# Shaping an antibody against a STAS domain

A cysteine at the end of a helix marks this site, with small and hydrophobic residues around it and a serine-rich loop and several glutamates nearby. The target is a STAS domain-containing protein from Planctomycetaceae, and the binder is an antibody Fv. Every structure and outcome here is computed, not measured.

Target sequence: MSTLQCTEPQTSLRVIELLSLPSEEIDAQFRQMEEVEIIDFGHVESVTSWFIASLAKSLLERTSSSPELQIVSTTDQVQRTLTACGLSEFIN

Starting design: VH: QVQLVQSGAEVKKPGASVKVSCKASGYTFTSHIMHWVRQAPGQGLEWMGNILLAFGFANYAEKFKNRVTMTRDTSISTAYMELSRLRSDDTAVYYCARNEKGISFAYWGQGTLVTVSS VL: DIVMTQSPLSLPVTPGEPASISCRSSQNLNDRNRRRKLEWYLQKPGQSPQLLIYKASNRASGVPDRFSGSGSGTDFTLKISRVEAEDVGVYYCFQSFRRQKTFGQGTKVEIK

The predicted pose of the binder on its target:
Amino acid sequence: MSTLQCTEPQTSLRVIELLSLPSEEIDAQFRQMEEVEIIDFGHVESVTSWFIASLAKSLLERTSSSPELQIVSTTDQVQRTLTACGLSEFIN
Amino acid sequence: QVQLVQSGAEVKKPGASVKVSCKASGYTFTSHIMHWVRQAPGQGLEWMGNILLAFGFANYAEKFKNRVTMTRDTSISTAYMELSRLRSDDTAVYYCARNEKGISFAYWGQGTLVTVSS
Amino acid sequence: DIVMTQSPLSLPVTPGEPASISCRSSQNLNDRNRRRKLEWYLQKPGQSPQLLIYKASNRASGVPDRFSGSGSGTDFTLKISRVEAEDVGVYYCFQSFRRQKTFGQGTKVEIK
Repeated sequence: MSTLQCTEPQTSLRVIELLSLPSEEIDAQFRQMEEVEIIDFGHVESVTSWFIASLAKSLLERTSSSPELQIVSTTDQVQRTLTACGLSEFIN
Repeated sequence: QVQLVQSGAEVKKPGASVKVSCKASGYTFTSHIMHWVRQAPGQGLEWMGNILLAFGFANYAEKFKNRVTMTRDTSISTAYMELSRLRSDDTAVYYCARNEKGISFAYWGQGTLVTVSS
Repeated sequence: DIVMTQSPLSLPVTPGEPASISCRSSQNLNDRNRRRKLEWYLQKPGQSPQLLIYKASNRASGVPDRFSGSGSGTDFTLKISRVEAEDVGVYYCFQSFRRQKTFGQGTKVEIK
């Protein structure tokens, strides 16, 4: 596969696309974020506390080989929630 | 105004554990990441890990991963670092330091000297 | 793990002269997201460390303009255009590009 086809890692994760998934699938996506550079909150007005906790855990547990990611396209409400939870350093 | 006040100096025997506290004031405690950094006498700074204070999730430096625990008590705005199975080369000043956006160590505690000797 | 290597480790200076401290990373700290999470700290004798520079080149509040930071990738530099007596102490670079965060070994600046 890698020798015969382009294998580009996903660099952007769109939160709106995650919110339709079961919670265990969302958690699995966050655990696989090692090459993700951007978490895009476009069209997202609010998120559950569980979602924020799952994201926070993954952000803190990323390996040293991965670039530090950014959270973008947040509404004021989402931005306030992330800031209250100590995640402001990830907001672009 | 932001203040980080650490617990007092401690003297420990090899094999014991030490738990250093860091009490925060002047800001919303849970809106930040707290780091722990140590400095052996005459040596450089060494990052030990950090904790996301809202959730209590911690990330430890590999060197300390099996001996360090970082916790907090949000009801008293206090972070803790516990180092177990102490040895003489754990003699150091231990600092807590709070982040700001774009800055890892914006505010520092005064340091806590831990001396490990027989 | 990323090793941050400072040079020189000891820097005796004459007041009024420039000083330059190098910090090199063992891995390319690629700034794809333009975050440049490289910081410089000064520890004066008997004190807790204090922030000088964040994001590689931004001076912290209250830091004199004789201090400047630059660099990207693997090579970062702190410059003091004219060293003053109050600038003595140990200077550390710190990378926060990765989850495993690391300091350089420190550069002791002292008056000769």

HC and LC mark the binder's heavy and light chains, each numbered sequentially; residues without a chain label belong to the target. Each round edits the working design, the best so far, and is compared with it.

## The heavy chain at the helices

Q: Round 1 tries HC p.Ser31Leu + p.Leu52Ile. What happens?

A: The design ranks far lower, with no reliable pose. HC Ser31, in CDR-H1, hydrogen-bonded to the Ala84 backbone, which leucine's side chain cannot do. HC Leu52, in CDR-H2, lay against Gly86 and Leu87, where isoleucine's branching may fit poorly. Either edit could be responsible.

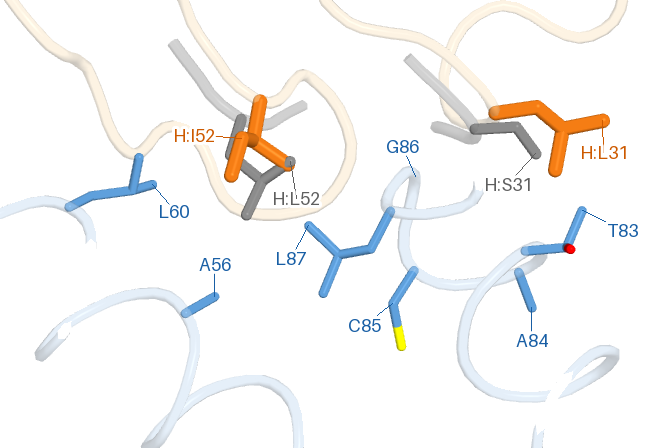
HC p.Ser31Leu + p.Leu52Ile near Ala84, Gly86 and Leu87, with old side chains gray, new ones orange and target residues blue. Each close-up shows one of several predicted models, with close polar atoms joined by dashes; the discussion ignores those that don't recur across predictions.

## The light chain along the serine-rich loop

Q: How does LC p.Arg35Phe fare in round 2?

A: It is predicted to diminish binding, and its placement is uncertain. This CDR-L1 arginine hydrogen-bonded to the Glu68 and Leu69 backbone and touched Gln70. A ring with no hydrogen-bond donor probably suits these polar surroundings badly.

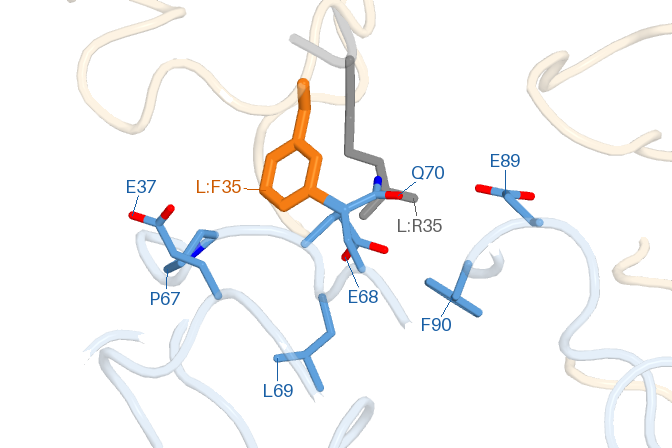
LC p.Arg35Phe near Glu68, Leu69 and Gln70.

Q: What does round 3, LC p.Arg35Lys, do?

A: The ranking holds level, so the working design stays. Lysine trades arginine's contacts for a hydrogen bond to the Glu89 backbone, and LC Asn33 leaves Gln70. A flexible, positive donor seems sufficient here.

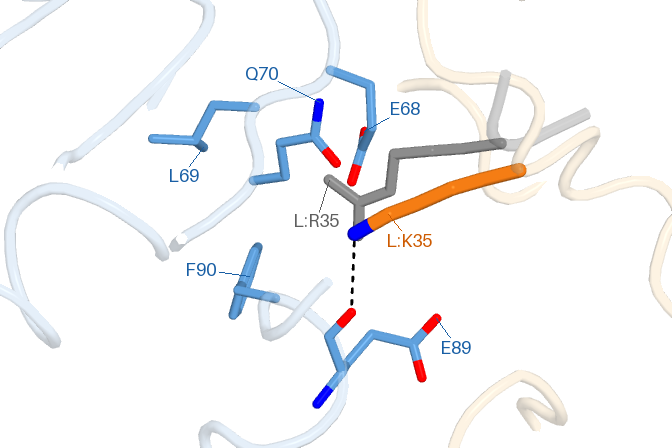
LC p.Arg35Lys near Glu68, Gln70 and Glu89.

Q: Round 4 brings LC p.Arg98Gln. What follows?

A: Predicted binding is about unchanged. In CDR-L3, arginine rested on Ser64 and hydrogen-bonded to its backbone, whereas glutamine only grazes Ser64 and Ser65. The original contact appears dispensable.

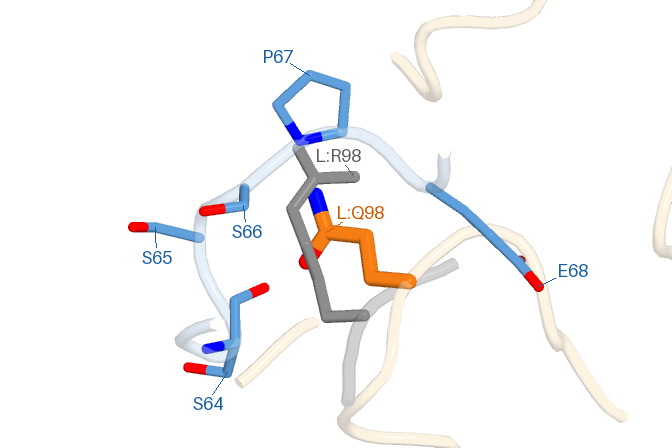
LC p.Arg98Gln beside Ser64 and Ser65.

Q: Where does LC p.Asn33His + p.Arg35Lys land in round 5?

A: About even with the working design. LC Asn33, in CDR-L1, simply touched Gln70; histidine hydrogen-bonds to it and to the Glu37 backbone, and meets Ile38. However, LC Lys35 only rests on Glu68, and LC Lys37 stops packing there. Gains and losses may cancel.

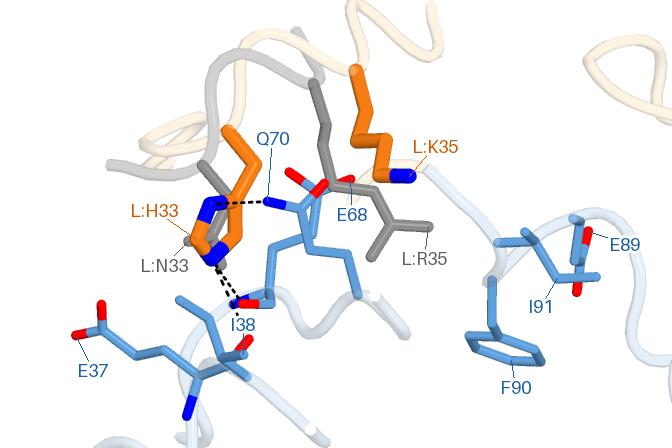
LC p.Asn33His + p.Arg35Lys near Glu37, Ile38, Glu68 and Gln70.

Q: What comes of LC p.Arg98Gln + p.Arg99Ile in round 6?

A: Neither a predicted gain nor a loss. LC Gln98 hydrogen-bonds to the Ser65 backbone in place of Ser64. LC Ile99 keeps arginine's contact with Arg62 but loses Thr63 and the hydrogen bond to Leu60's backbone. Small contacts gained elsewhere may compensate.

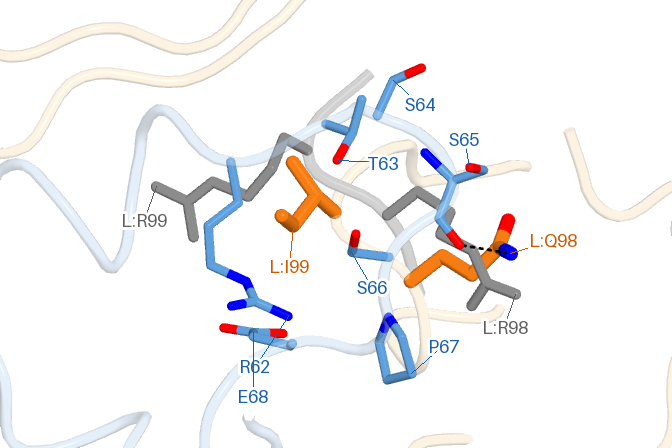
LC p.Arg98Gln + p.Arg99Ile along the loop from Arg62 to Glu68.

Q: How does round 7, LC p.Arg99Asn, compare?

A: It ranks higher and becomes the working design. Where arginine bonded to Leu60's backbone, asparagine bonds to the backbone of Leu59 and Arg62. Its short amide plausibly fits this helix end well, and it removes a positive charge beside Arg62. The gain comes although LC Arg35 loses Glu68 and Gln70, and acidic LC Asp31 approaches Glu68.

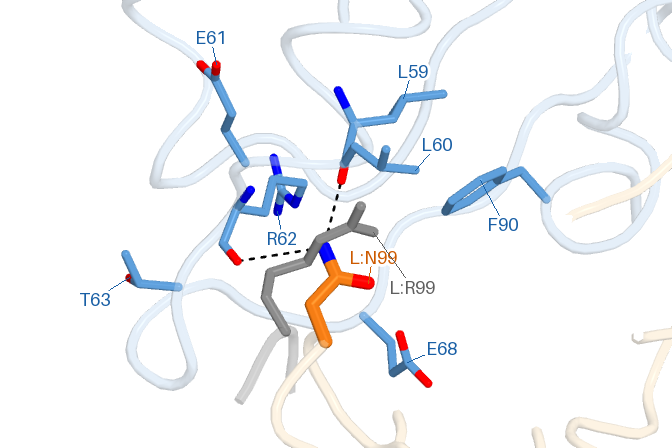
LC p.Arg99Asn near Leu59, Leu60 and Arg62.

## The hydrophobic patch under CDR-H2

Q: Round 8 tests HC p.Leu52Phe + p.Ala54Tyr. What is the result?

A: The pair is inferior by the score. HC Phe52 keeps Leu87 and trades Gly86 for Ala56 and Leu60. HC Tyr54 touches Cys85, just as alanine did, while HC Asn59 loses Leu60. The added bulk may crowd the patch, though neither ring is tested alone.

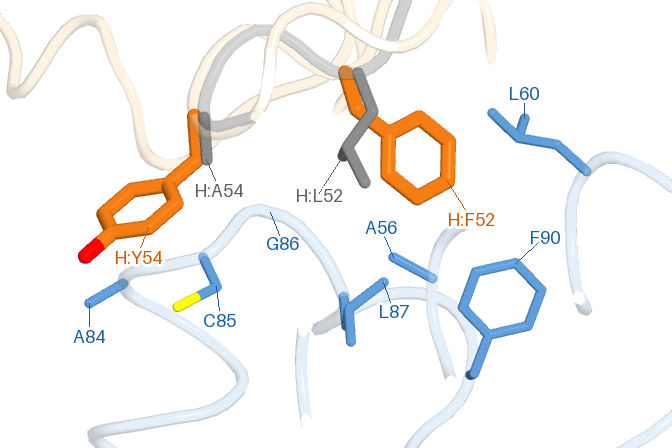
HC p.Leu52Phe + p.Ala54Tyr near Ala56, Leu60, Cys85 and Leu87.

Q: And HC p.Leu52Val + p.Phe55Leu in round 9?

A: A large predicted loss, with no dependable pose. HC Phe55 covered Ile52, Ala53, Ala56 and Cys85, next to HC Leu52 on Gly86. Shrinking both side chains probably leaves this nonpolar surface poorly filled.

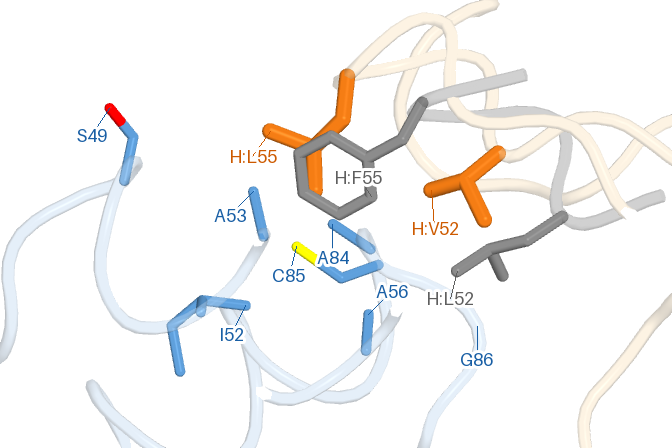
HC p.Leu52Val + p.Phe55Leu near Ile52, Ala53, Ala56, Cys85 and Gly86.

## The rim and the acidic edge

Q: What does LC p.Gln27Phe do in round 10?

A: The ranking hardly moves, and the edit is not kept. Neither side chain makes lasting contact with the target from this CDR-L1 position. Elsewhere, LC Asn99 settles against Arg62 and LC Phe97 leaves Glu68.

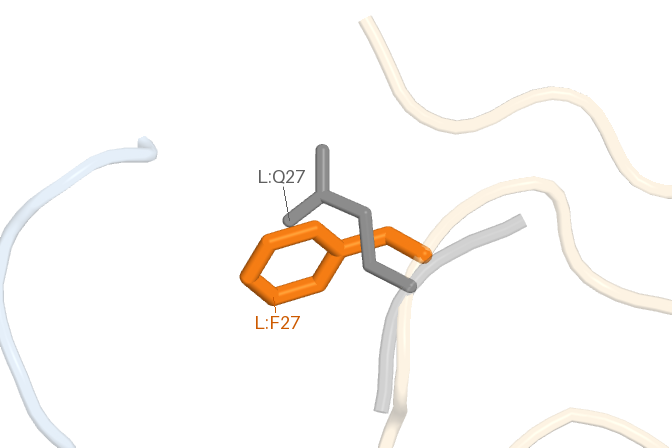
LC p.Gln27Phe, with no target residue close enough to draw.

Q: Round 11 combines HC p.Lys101Ile + LC p.Lys37Arg. How does it do?

A: It is predicted to diminish binding sharply, and no trustworthy pose emerges. HC Lys101, in CDR-H3, lay on Ser88 and hydrogen-bonded to the Ile91 backbone; LC Lys37, in CDR-L1, formed a salt bridge with Glu68. Arginine retains the charge while isoleucine loses the amine, making the HC edit the likelier, though unproven, cause.

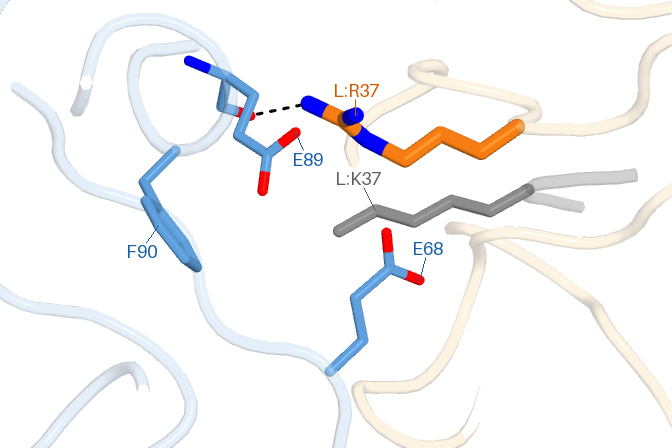
LC p.Lys37Arg near Glu68, Glu89 and Phe90.

## The CDR3 loops and the helical face

Q: What is the effect of LC p.Arg98Pro in round 12?

A: It is predicted to boost binding and is carried forward. Arginine had been bonding to the Ser64 and Ser66 backbone and touching Pro67; proline just rests on Arg62. Meanwhile LC Arg32 gains a salt bridge with Glu35 and a bond to Ser65's backbone, HC Gly102 bonds to Glu89, and LC Asp31 withdraws from Glu68, although HC Leu52 loses Leu87. Since glutamine made no difference earlier, proline's rigidity may be what helps seat the loops.

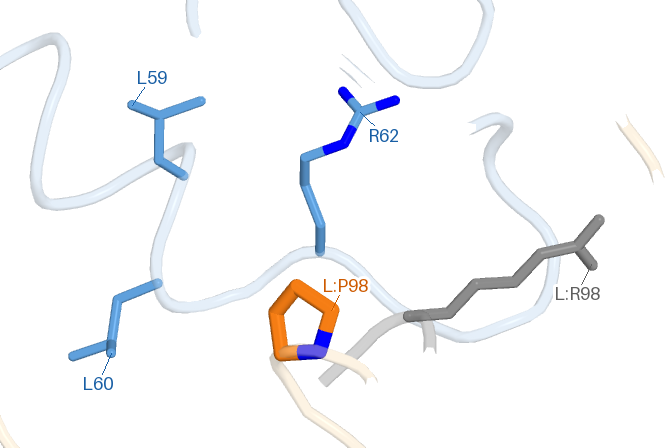
LC p.Arg98Pro near Leu59, Leu60 and Arg62, with the old binder laid onto the new pose.

Q: How does HC p.Phe55Asp + p.Gly102Lys perform in round 13?

A: It ranks far lower. The binder takes a different pose: HC Asp55 abandons the phenylalanine's patch for a salt bridge with Arg14, close to like-charged Asp40. HC Lys102 loses glycine's backbone bond to Glu89 and only skims that region. Burying a charge on the nonpolar patch would be costly, which may explain the move, but both edits could contribute.

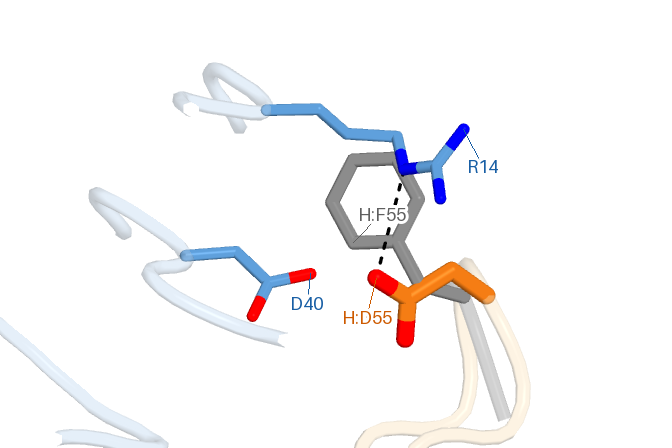
HC p.Phe55Asp near Arg14 and Asp40, with the old binder laid onto the new pose.

Q: Round 14 introduces LC p.Phe97Gln + p.Asn99Lys. What happens?

A: The pair is superior by the score and joins the working design. In CDR-L3, LC Gln97 only brushes Ser64, where phenylalanine packed. LC Lys99 lies against Glu61, whereas asparagine had come to rest on Thr63. HC Asn59 gains a bond to Leu60's backbone, though LC Arg34 loses one to Ser64 and nears Arg62. Lysine beside glutamate, or a polar residue by the serines, may help; their shares cannot be separated.

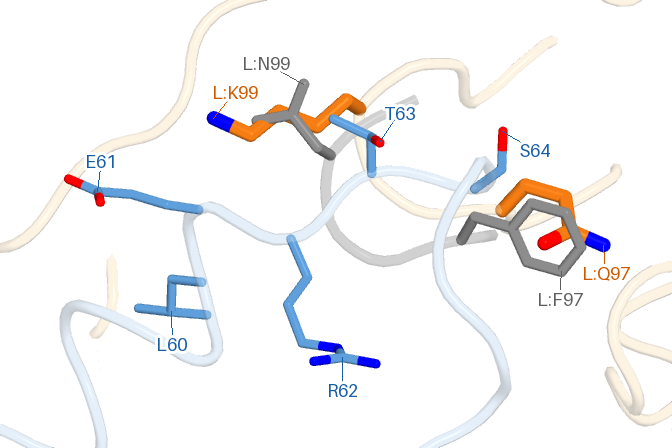
LC p.Phe97Gln + p.Asn99Lys near Glu61, Thr63 and Ser64.

Q: What does round 15 show for HC p.Lys101Met?

A: A steep predicted loss, leaving the pose unresolved. Lysine lay along Ser88 and Glu89 and bonded to Ile91's backbone. Methionine has similar reach but no charged amine, so that group appears important, consistent with round 11.

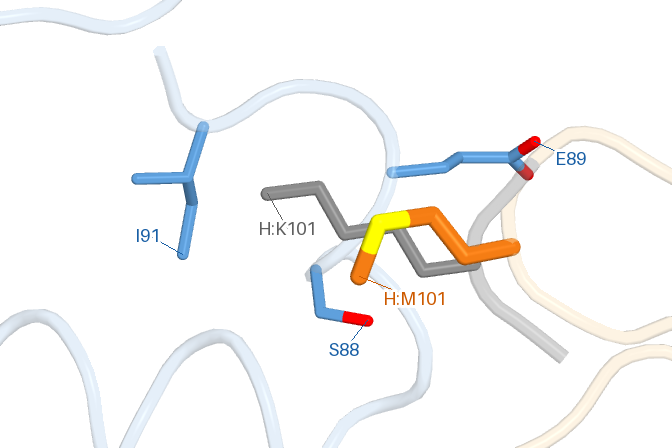
HC p.Lys101Met near Ser88, Glu89 and Ile91.

## What this target wants

The best design is that of round 14, differing from the start by LC p.Phe97Gln + p.Arg98Pro + p.Arg99Lys. It ranks far higher than the start, and its modelled interface is moderately confident.

Final design: VH: QVQLVQSGAEVKKPGASVKVSCKASGYTFTSHIMHWVRQAPGQGLEWMGNILLAFGFANYAEKFKNRVTMTRDTSISTAYMELSRLRSDDTAVYYCARNEKGISFAYWGQGTLVTVSS VL: DIVMTQSPLSLPVTPGEPASISCRSSQNLNDRNRRRKLEWYLQKPGQSPQLLIYKASNRASGVPDRFSGSGSGTDFTLKISRVEAEDVGVYYCFQSQPKQKTFGQGTKVEIK

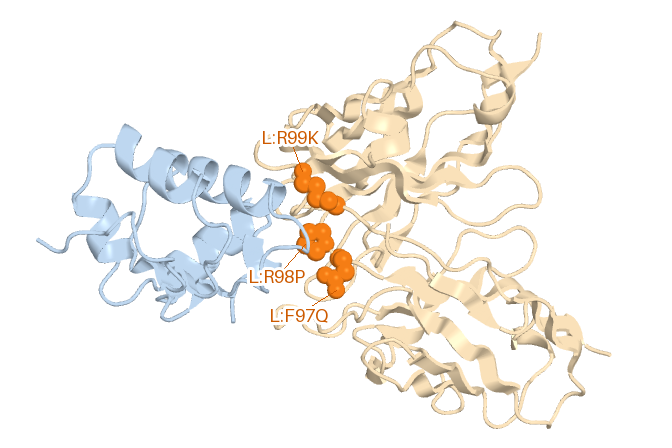
The final complex, with the target pale blue, the binder pale orange and side chains that differ from the start as orange spheres.

The predictions favor keeping the heavy-chain contacts: HC Ser31 at Ala84, HC Leu52 and Ala54 around Cys85 and Gly86, and aromatic HC Phe55 and Phe57 on the helix from Ile52 to Leu60. These were edited only in pairs, and HC Phe57 never, so their individual weights are uncertain. The clearest single preference is for HC Lys101, whose amine reaches Ile91's backbone.

On the light chain, the predictions favor proline at LC 98 and a polar residue at LC 99, either asparagine or lysine paired with LC Gln97. Positive LC Arg32, Arg34 and Lys37 complement Glu35 and Glu68 in the model. The changes to avoid are resizing the CDR-H2 contacts together, placing charge on the hydrophobic patch, and putting nonpolar side chains at HC 101 or an aromatic ring at LC 35.